# Nanobody variants against carbamoyl-phosphate synthase

The target was the type-1 glutamine amidotransferase domain of human mitochondrial carbamoyl-phosphate synthase: KVVAVDCGIKNNVIRLLVKRGAEVHLVPWNHDFTKMEYDGILIAGGPGNPALAEPLIQNVRKILESDRKEPLFGISTGNLITGLAAGAKTYKMSMANRGQNQPVLNITNKQAFITAQNHGYALDNTLPAGWKPLFVNVNDQTNEGIMHESKPFFAVQFHPEVTPGPIDTEYLFDSFFSLIKKGKAT

The starting binder was a 122-residue nanobody: QWQLVESGGGLVQAGGSLRLSCTASGFTLDDILLGWYRQTAGNEREWVAAIYDEPTILYADSVKGRFTISRDNAKNTVYLQMNSLKPEDTAVYYCAALDLYGRNRRSLTTYWGQGTPVTVSS

Computed backbone of the complex, before any changes:
Amino acid sequence: KVVAVDCGIKNNVIRLLVKRGAEVHLVPWNHDFTKMEYDGILIAGGPGNPALAEPLIQNVRKILESDRKEPLFGISTGNLITGLAAGAKTYKMSMANRGQNQPVLNITNKQAFITAQNHGYALDNTLPAGWKPLFVNVNDQTNEGIMHESKPFFAVQFHPEVTPGPIDTEYLFDSFFSLIKKGKAT
Amino acid sequence: QWQLVESGGGLVQAGGSLRLSCTASGFTLDDILLGWYRQTAGNEREWVAAIYDEPTILYADSVKGRFTISRDNAKNTVYLQMNSLKPEDTAVYYCAALDLYGRNRRSLTTYWGQGTPVTVSS
Repeated sequence: KVVAVDCGIKNNVIRLLVKRGAEVHLVPWNHDFTKMEYDGILIAGGPGNPALAEPLIQNVRKILESDRKEPLFGISTGNLITGLAAGAKTYKMSMANRGQNQPVLNITNKQAFITAQNHGYALDNTLPAGWKPLFVNVNDQTNEGIMHESKPFFAVQFHPEVTPGPIDTEYLFDSFFSLIKKGKAT
Repeated sequence: QWQLVESGGGLVQAGGSLRLSCTASGFTLDDILLGWYRQTAGNEREWVAAIYDEPTILYADSVKGRFTISRDNAKNTVYLQMNSLKPEDTAVYYCAALDLYGRNRRSLTTYWGQGTPVTVSS
């Protein structure tokens, strides 16, 4: 069971979850999902100013600060919301990243990808304690993802459900499901 | 203090070659994303190439097959070998170092050189 929080979620995200065997429960962005039972939570959305979604930020913060161990995966707006909930800052970019040829580097495994992006805001390059950068944009050095140091929470700024380059980023959905399986076994 | 100094720019005929160098001081190249960027008048700075540990090398489409990025950790230096140069490659070239984990492991900080001009005449 995966709760998907709709901040402008793309249909292909839902398809990728169902393809991997998830029972997807789609909820509106302002729904109080903090009381729901789930095996994993996904927060996905399109462009916009994340600061306008204060109820969502507060609900995600409750999850981040709780004893809950279910994996959390943020996509695009979900990266910004997760970061804000963790105590990070956002800023409006002077040049938005909108296109399908954006090179990103996974900092943890040194692998690079060509990605699709559509965002005008970014997380500040300094993250709060307990969090570290996961991806960086090689063009403009902006944050492209975050991860918690010990909890199964991670997010990406690009759209992993889109494959503009020769190597897709769909493995991130497999990573999310691996974390779900690990959490259910314990 | 982290510093980057570029050299090797100049005037070259179309079809020619140049090798740019960027020497770092104040840090070693471990865990640093090193890159070359270029800027023409009135335009945004554009990424050219990047290297992060030896197997991770990236090129912009406009320079693939013509440019080669490399590094020499012993000399604390990154290079850009530019072959088959075109007038469109005319720009100021900047070296950049991005500290991916920072000293505190939570920050991304980019350091820039002063730039080295390259002019490719037709």

The site combined target strands carrying Leu105, Lys110, Pro133 and Val136 with loops around Asn125–Ala129 and Val138–Gln141. The binder's CDR3 ran along the first loop, its framework residues Tyr37 and Trp47 met the second, and CDR2 lay against Lys110. Both chains are numbered sequentially, without an antibody scheme.

All structures and binding outcomes here were computed by a structure prediction model, and none was measured experimentally. Each mutant was compared with the parent sequence, meaning the best design up to that point.

Mutant 1. R106Y replaced a CDR3 arginine that paired backbone to backbone with target Leu127 and rested against Pro128 and Ala129. It was predicted to impair binding. The binder could no longer be placed reliably, so the aromatic ring may have suited this loop poorly.

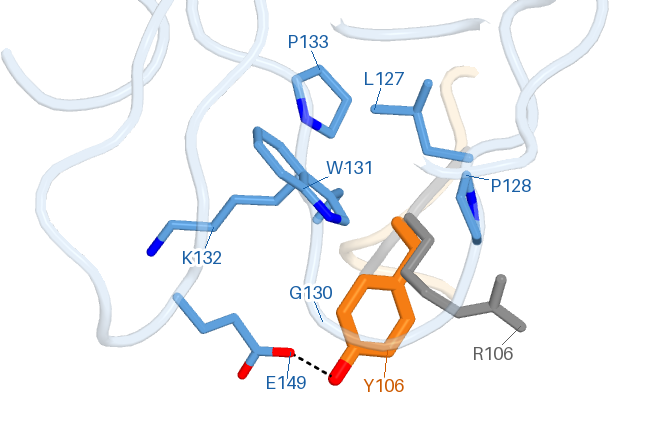
R106Y is shown near target Leu127, Pro128 and Trp131, with the old side chain gray, the new one orange and target residues blue. The close-ups each come from a single predicted structure, whose polar contacts are dashed; the text goes by what most predictions agree on, which may be fewer bonds.

Mutant 2. R106I put isoleucine at the same contact with target Leu127–Ala129. The predicted loss was large, and the binding arrangement became uncertain. A β-branched residue may have disturbed the backbone pairing, at least in this sequence context.

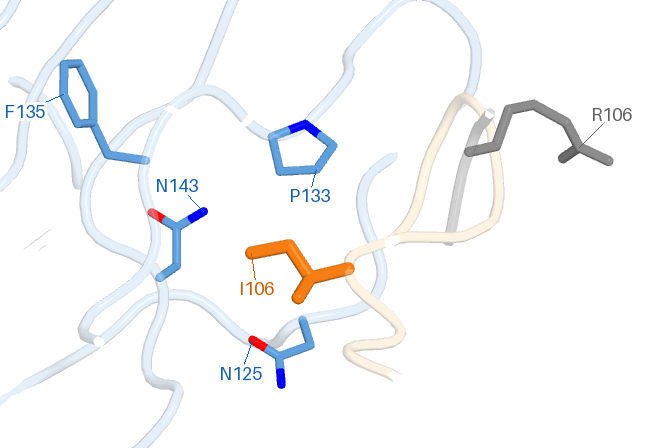
R106I is shown near target Asn125, Pro133 and Phe135, with the parent overlaid on the mutant's pose.

Mutant 3. S107R lengthened a CDR3 serine that touched and hydrogen-bonded to target Thr126. Predicted binding was essentially unchanged, and serine stayed. Arginine kept both interactions, which probably explains the tolerance.

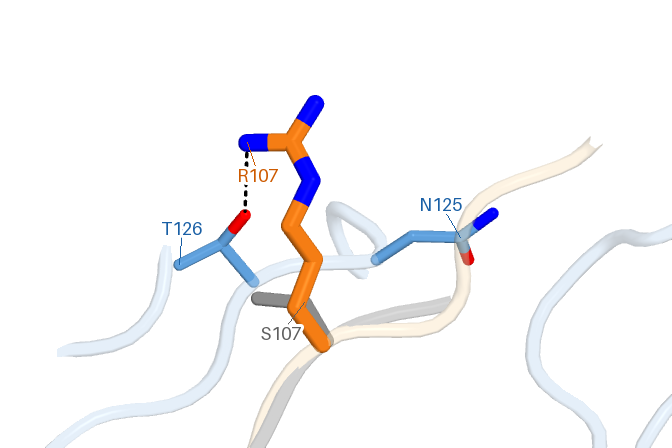
S107R is shown beside target Asn125 and Thr126.

Mutant 4. L108S removed a CDR3 leucine that lay against target Asn125, Pro133 and Val136 while its backbone bonded to Asn125. It was predicted to diminish binding sharply. No dependable pose emerged, plausibly because a small polar serine could not cover that largely hydrophobic patch.

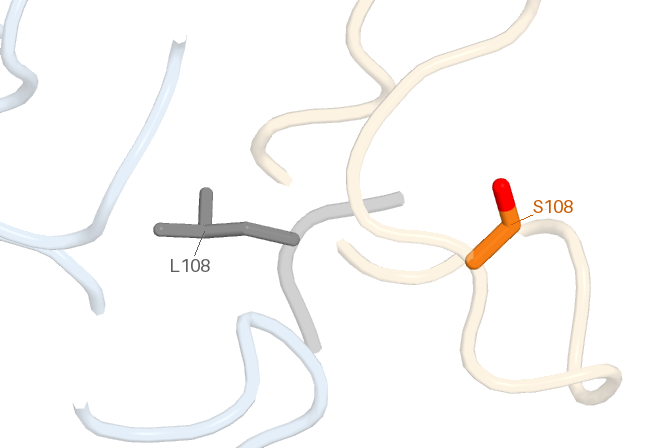
L108S is shown with the parent overlaid on the mutant's pose.

Mutant 5. S107N swapped the serine facing target Thr126 for asparagine. A large predicted loss followed, leaving no trustworthy contacts to inspect. Since arginine had been tolerated, shape or backbone preference seemed a likelier cause than size alone.

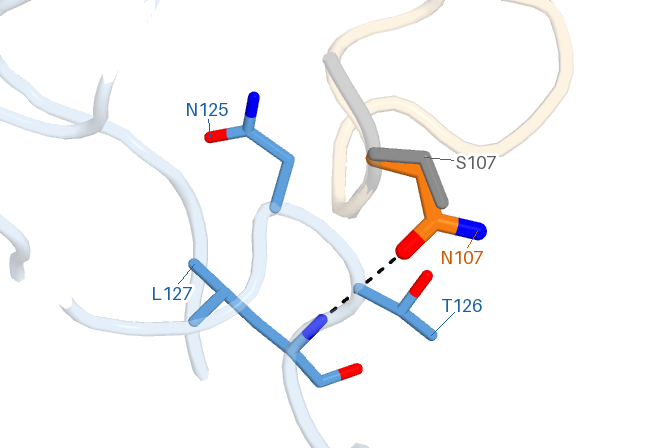
S107N is shown with target Asn125, Thr126 and Leu127.

Mutant 6. Y52T, D53A and R106I were combined. In CDR2, Tyr52 had touched target Leu105 and Lys110, and Asp53 had formed a salt bridge with Lys110; CDR3's Arg106 had lined Leu127–Ala129. The set was predicted to impair binding slightly. Thr52 kept the tyrosine's partners, Ala53 lost the bridge, and Ile106 retained the backbone bond to Leu127. Binder Asp31 and Glu54 now met Lys110, but the contacts did not establish why this set fared better than R106I alone.

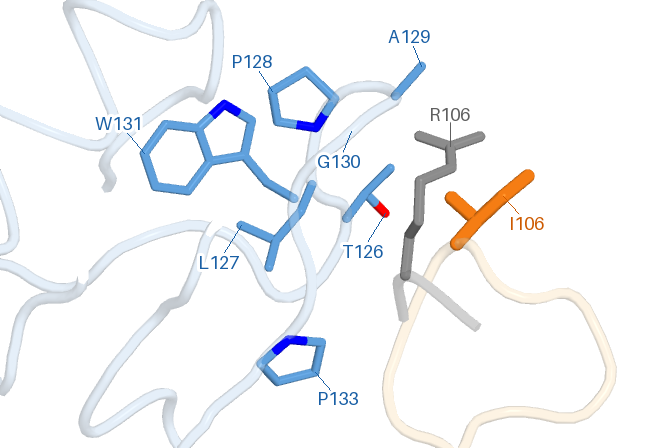
R106I is shown with target Thr126, Leu127 and Pro128.

Mutant 7. Y52M, L98S and T110S altered the tyrosine on target Leu105 and Lys110, a CDR3 leucine on Val136 and Gln141, and a CDR3 threonine on Gln141. Together they produced a large predicted loss, and the model could not settle on a complex. Stripping nonpolar surface from CDR3 was a plausible cause, though no mutation was isolated.

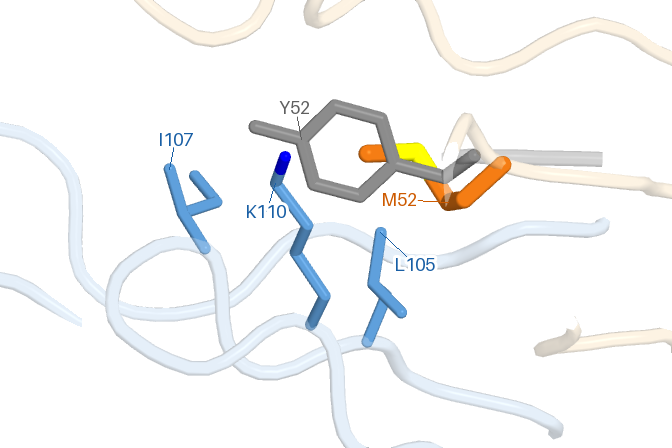
Y52M is shown near target Leu105, Ile107 and Lys110.

Mutant 8. Y52L changed only the tyrosine lying on target Leu105 and Lys110. It was predicted to improve binding, and this mutant became the parent sequence. Leu52 touched the same residues, while binder Asp53 kept its salt bridge but stopped packing against Lys110. A compact aliphatic group probably fitted Leu105 and the lysine's hydrocarbon stem better than the ring had.

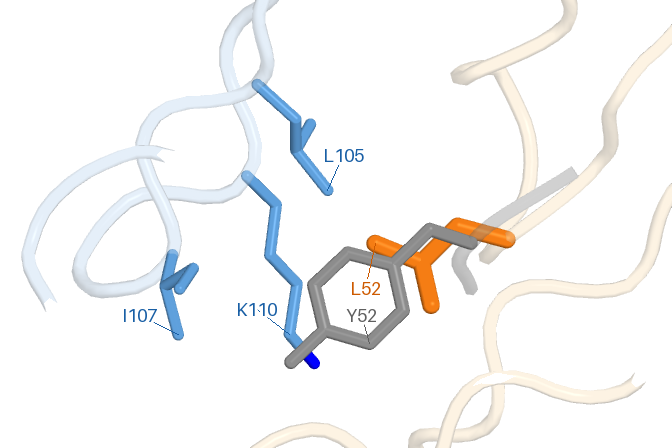
Y52L is shown near target Leu105, Ile107 and Lys110.

Mutant 9. T110Y enlarged the binder threonine resting on target Gln141. The result was a predicted loss. Tyr110 still reached Gln141, but binder Tyr37 lost its hydrogen bond to that residue, and binder Glu44 left target Met95. The ring may have crowded the polar contact at Gln141.

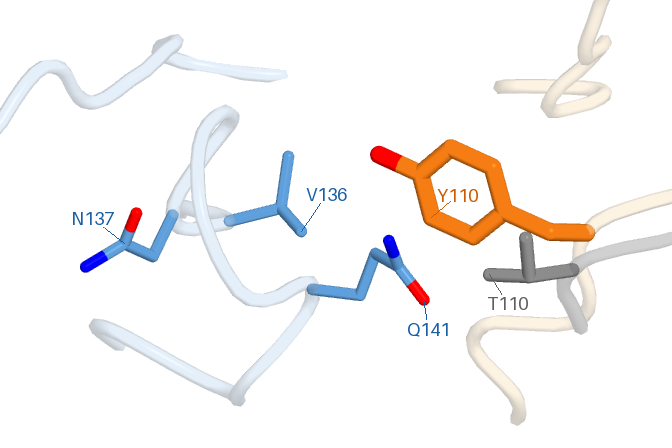
T110Y is shown with target Val136, Asn137 and Gln141.

Mutant 10. Y101A truncated a CDR3 tyrosine that leaned on target Ile107. In the prediction, it probably diminished binding. Ala101 made no lasting contact, and the bridge from binder Asp53 to target Lys110 disappeared, as did binder Glu44's contact with Met95. Any of these losses could have contributed.

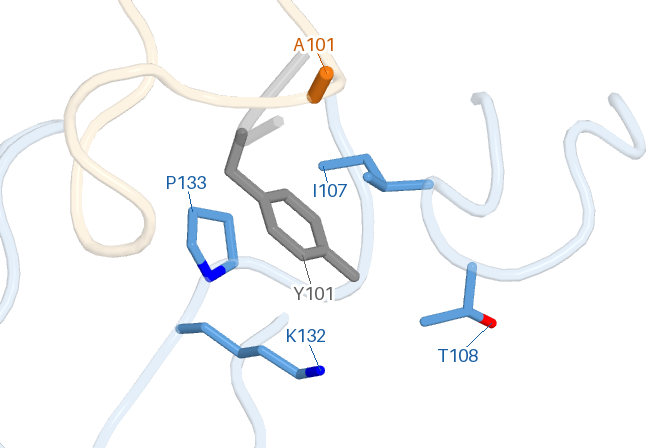
Y101A is shown near target Ile107 and Thr108.

Mutant 11. S107R again replaced the serine on target Thr126, now with Leu52 present. This time there was a slight predicted loss. Arginine preserved the Thr126 interactions and binder Tyr101 gained contact with target Lys110, so the contacts did not explain the decline.

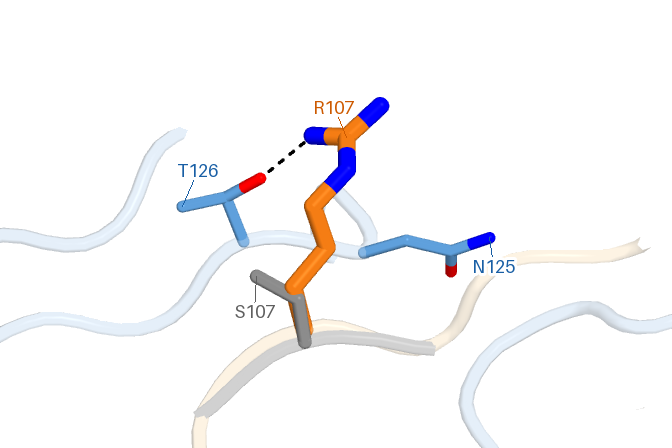
S107R is shown beside target Asn125 and Thr126.

Mutant 12. D31Y, Y101G and R105I came together. In the parent sequence, CDR1's Asp31 formed a salt bridge with target Lys110, Tyr101 touched Ile107, and CDR3's Arg105 only grazed Lys132 and Pro133. The combination was predicted to boost binding, and all three mutations were carried forward. Neither Tyr31 nor Gly101 held a steady contact, whereas Ile105 settled against Lys132 and binder Leu98 gained contact with target Gln141. Removing a positive charge near Lys132 may have helped, as may glycine's backbone freedom, but the contributions could not be separated.

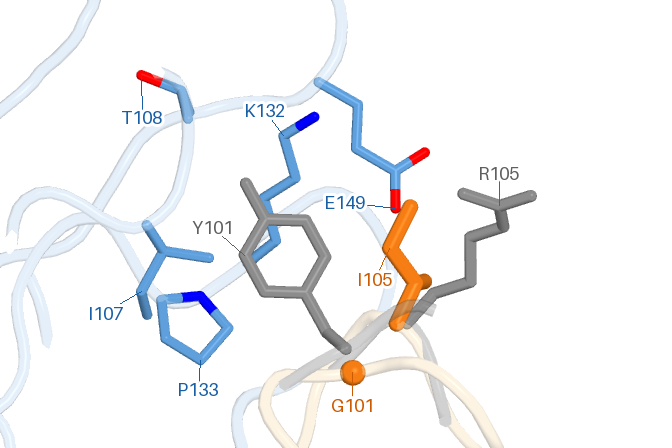
R105I and Y101G are shown with target Ile107, Lys132 and Pro133.

Mutant 13. D53Q neutralized the aspartate paired with target Lys110. Predicted binding held level, and the mutation was not kept. Gln53 only brushed the lysine, while binder Trp47 gained a backbone hydrogen bond to target Asn139 and binder Leu100 reached Val136. Either the bridge mattered little or those contacts compensated.

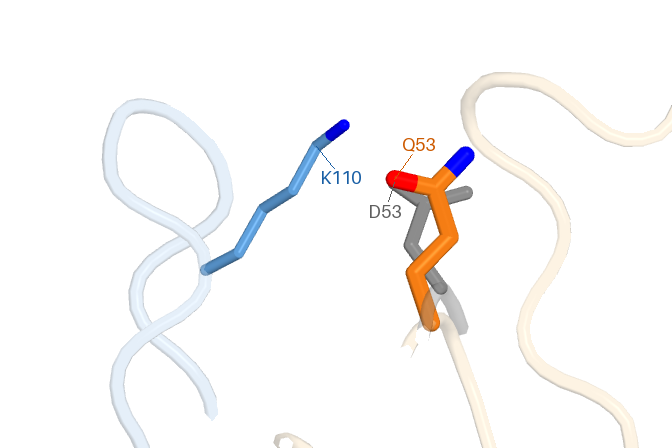
D53Q is shown beside target Lys110.

Mutant 14. I105L exchanged the isoleucine on target Lys132 for its isomer. This was predicted to impair binding. The new leucine scarcely reached Lys132 or Pro133, and binder Leu98 and Ser107 lost their packing on Val136 and Thr126, respectively. The altered branching may have shifted the rest of CDR3.

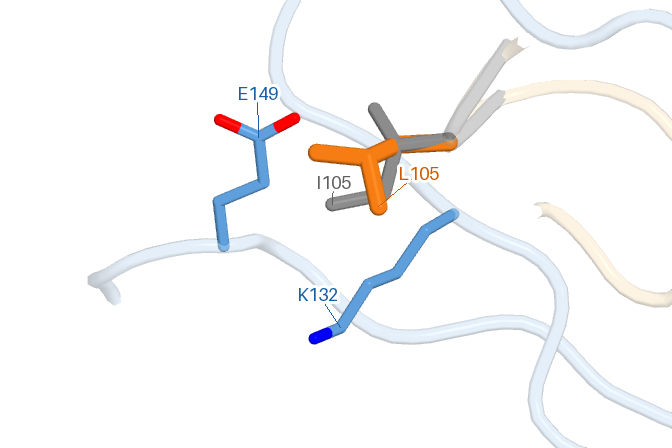
I105L is shown near target Lys132 and Glu149.

Mutant 15. L58R replaced a CDR2 leucine seated on target Ala112 and Val138. Binding was predicted to diminish greatly, and the binder's position became unreliable. That nonpolar patch probably offered nothing to offset the cost of burying a charge.

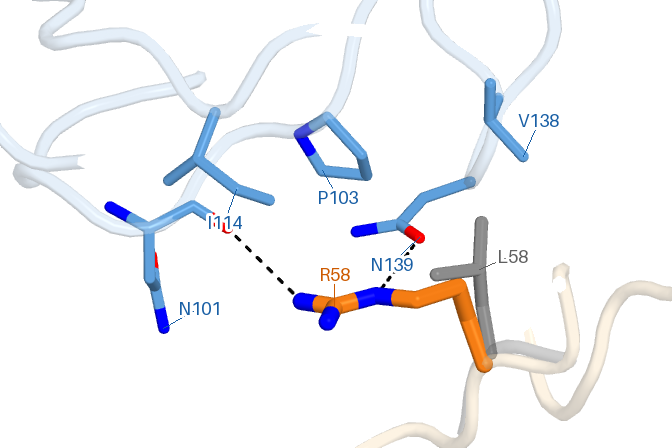
L58R is shown near target Pro103, Val138 and Asn139, with the parent overlaid on the mutant's pose.

Mutant 16. S107Y substituted an aromatic residue for the serine contacting target Thr126. It brought a large predicted loss, with no well-defined complex. Like asparagine, tyrosine branches at its γ-carbon, and it may have crowded a spot that arginine's slender, flexible stem could pass through.

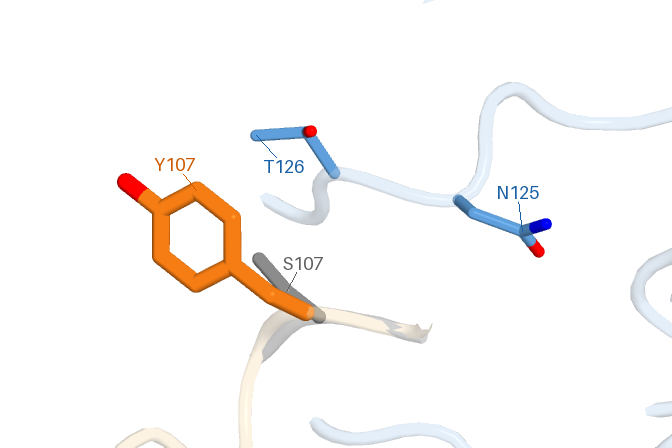
S107Y is shown beside target Asn125 and Thr126.

Mutant 17. I105P replaced the isoleucine against target Lys132 with proline. A slight predicted gain made this the parent sequence. Pro105 only skimmed Lys132 and Pro133, much as leucine had, so direct contact did not explain the gain. Proline may instead have steadied a useful CDR3 conformation.

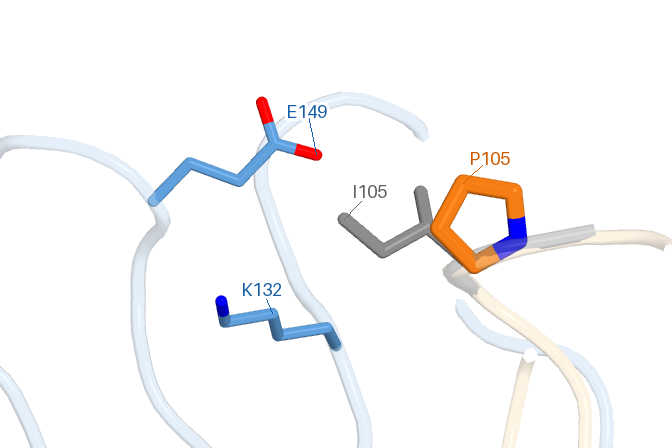
I105P is shown near target Lys132 and Glu149.

Mutant 18. S107R changed the serine bonded to target Thr126, now alongside Pro105. There was no appreciable predicted change, and serine was retained. Arginine touched Thr126 without the hydrogen bond, suggesting that this bond was dispensable.

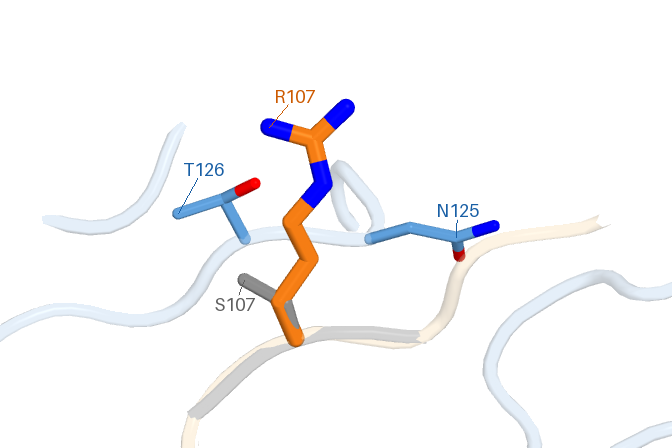
S107R is shown beside target Asn125 and Thr126.

Mutant 19. P105Y replaced the proline at the edge of target Lys132 and Pro133. Predicted binding stayed about the same, so proline remained. Tyr105 hydrogen-bonded to the target's Gly130 backbone and to Glu149, against which it also packed. These additions may merely have balanced the loss of proline's rigidity.

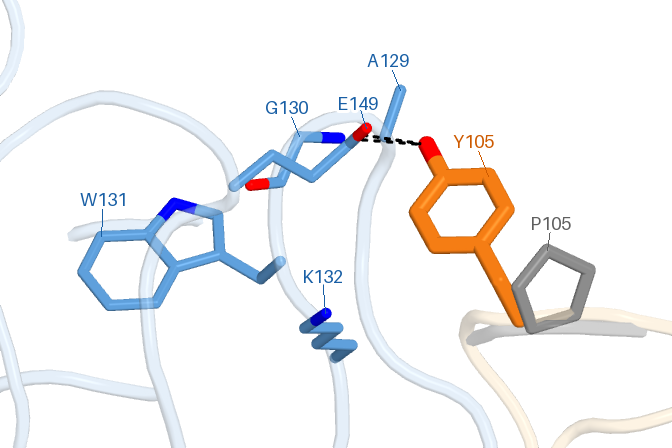
P105Y is shown with target Gly130, Lys132 and Glu149.

The best design carried D31Y, Y52L, Y101G and R105P. It showed a large predicted gain over the start, with moderate confidence in the modelled interface. Its sequence was: QWQLVESGGGLVQAGGSLRLSCTASGFTLDYILLGWYRQTAGNEREWVAAILDEPTILYADSVKGRFTISRDNAKNTVYLQMNSLKPEDTAVYYCAALDLGGRNPRSLTTYWGQGTPVTVSS

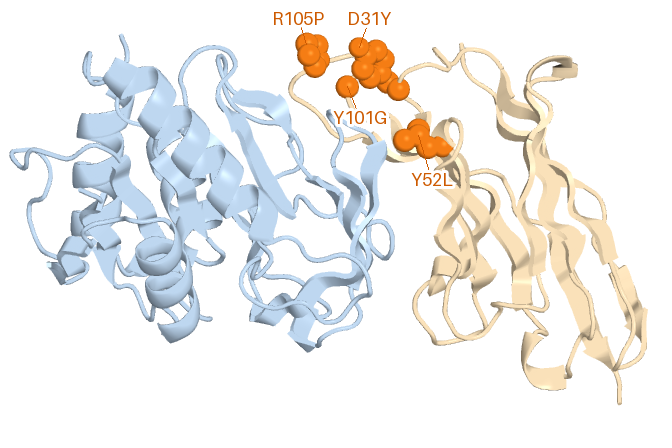
The final complex is shown with the target pale blue, the binder pale orange and side chains that differ from the start as orange spheres.

The predictions favored aliphatic side chains over the target's nonpolar patches: binder Leu52 on Leu105 and Lys110, Leu58 on Ala112 and Val138, and Leu108 on Pro133 and Val136. Binder Leu33, Leu98, Leu100 and Trp47 extended that surface, though none was tested alone. Backbone bonds from binder Arg106 and Leu108 aligned CDR3 with target Leu127 and Asn125, while binder Tyr37 hydrogen-bonded to Val138 and Gln141.

Elsewhere on the binder, the predictions favored arginine at 106, serine at 107 with arginine a near match, threonine over tyrosine at 110, and proline or tyrosine at 105. Glutamine could stand in for Asp53. They argued against arginine at 58, serine at 108, leucine at 105, and asparagine or tyrosine at 107. Added contacts alone did not reliably bring a predicted gain.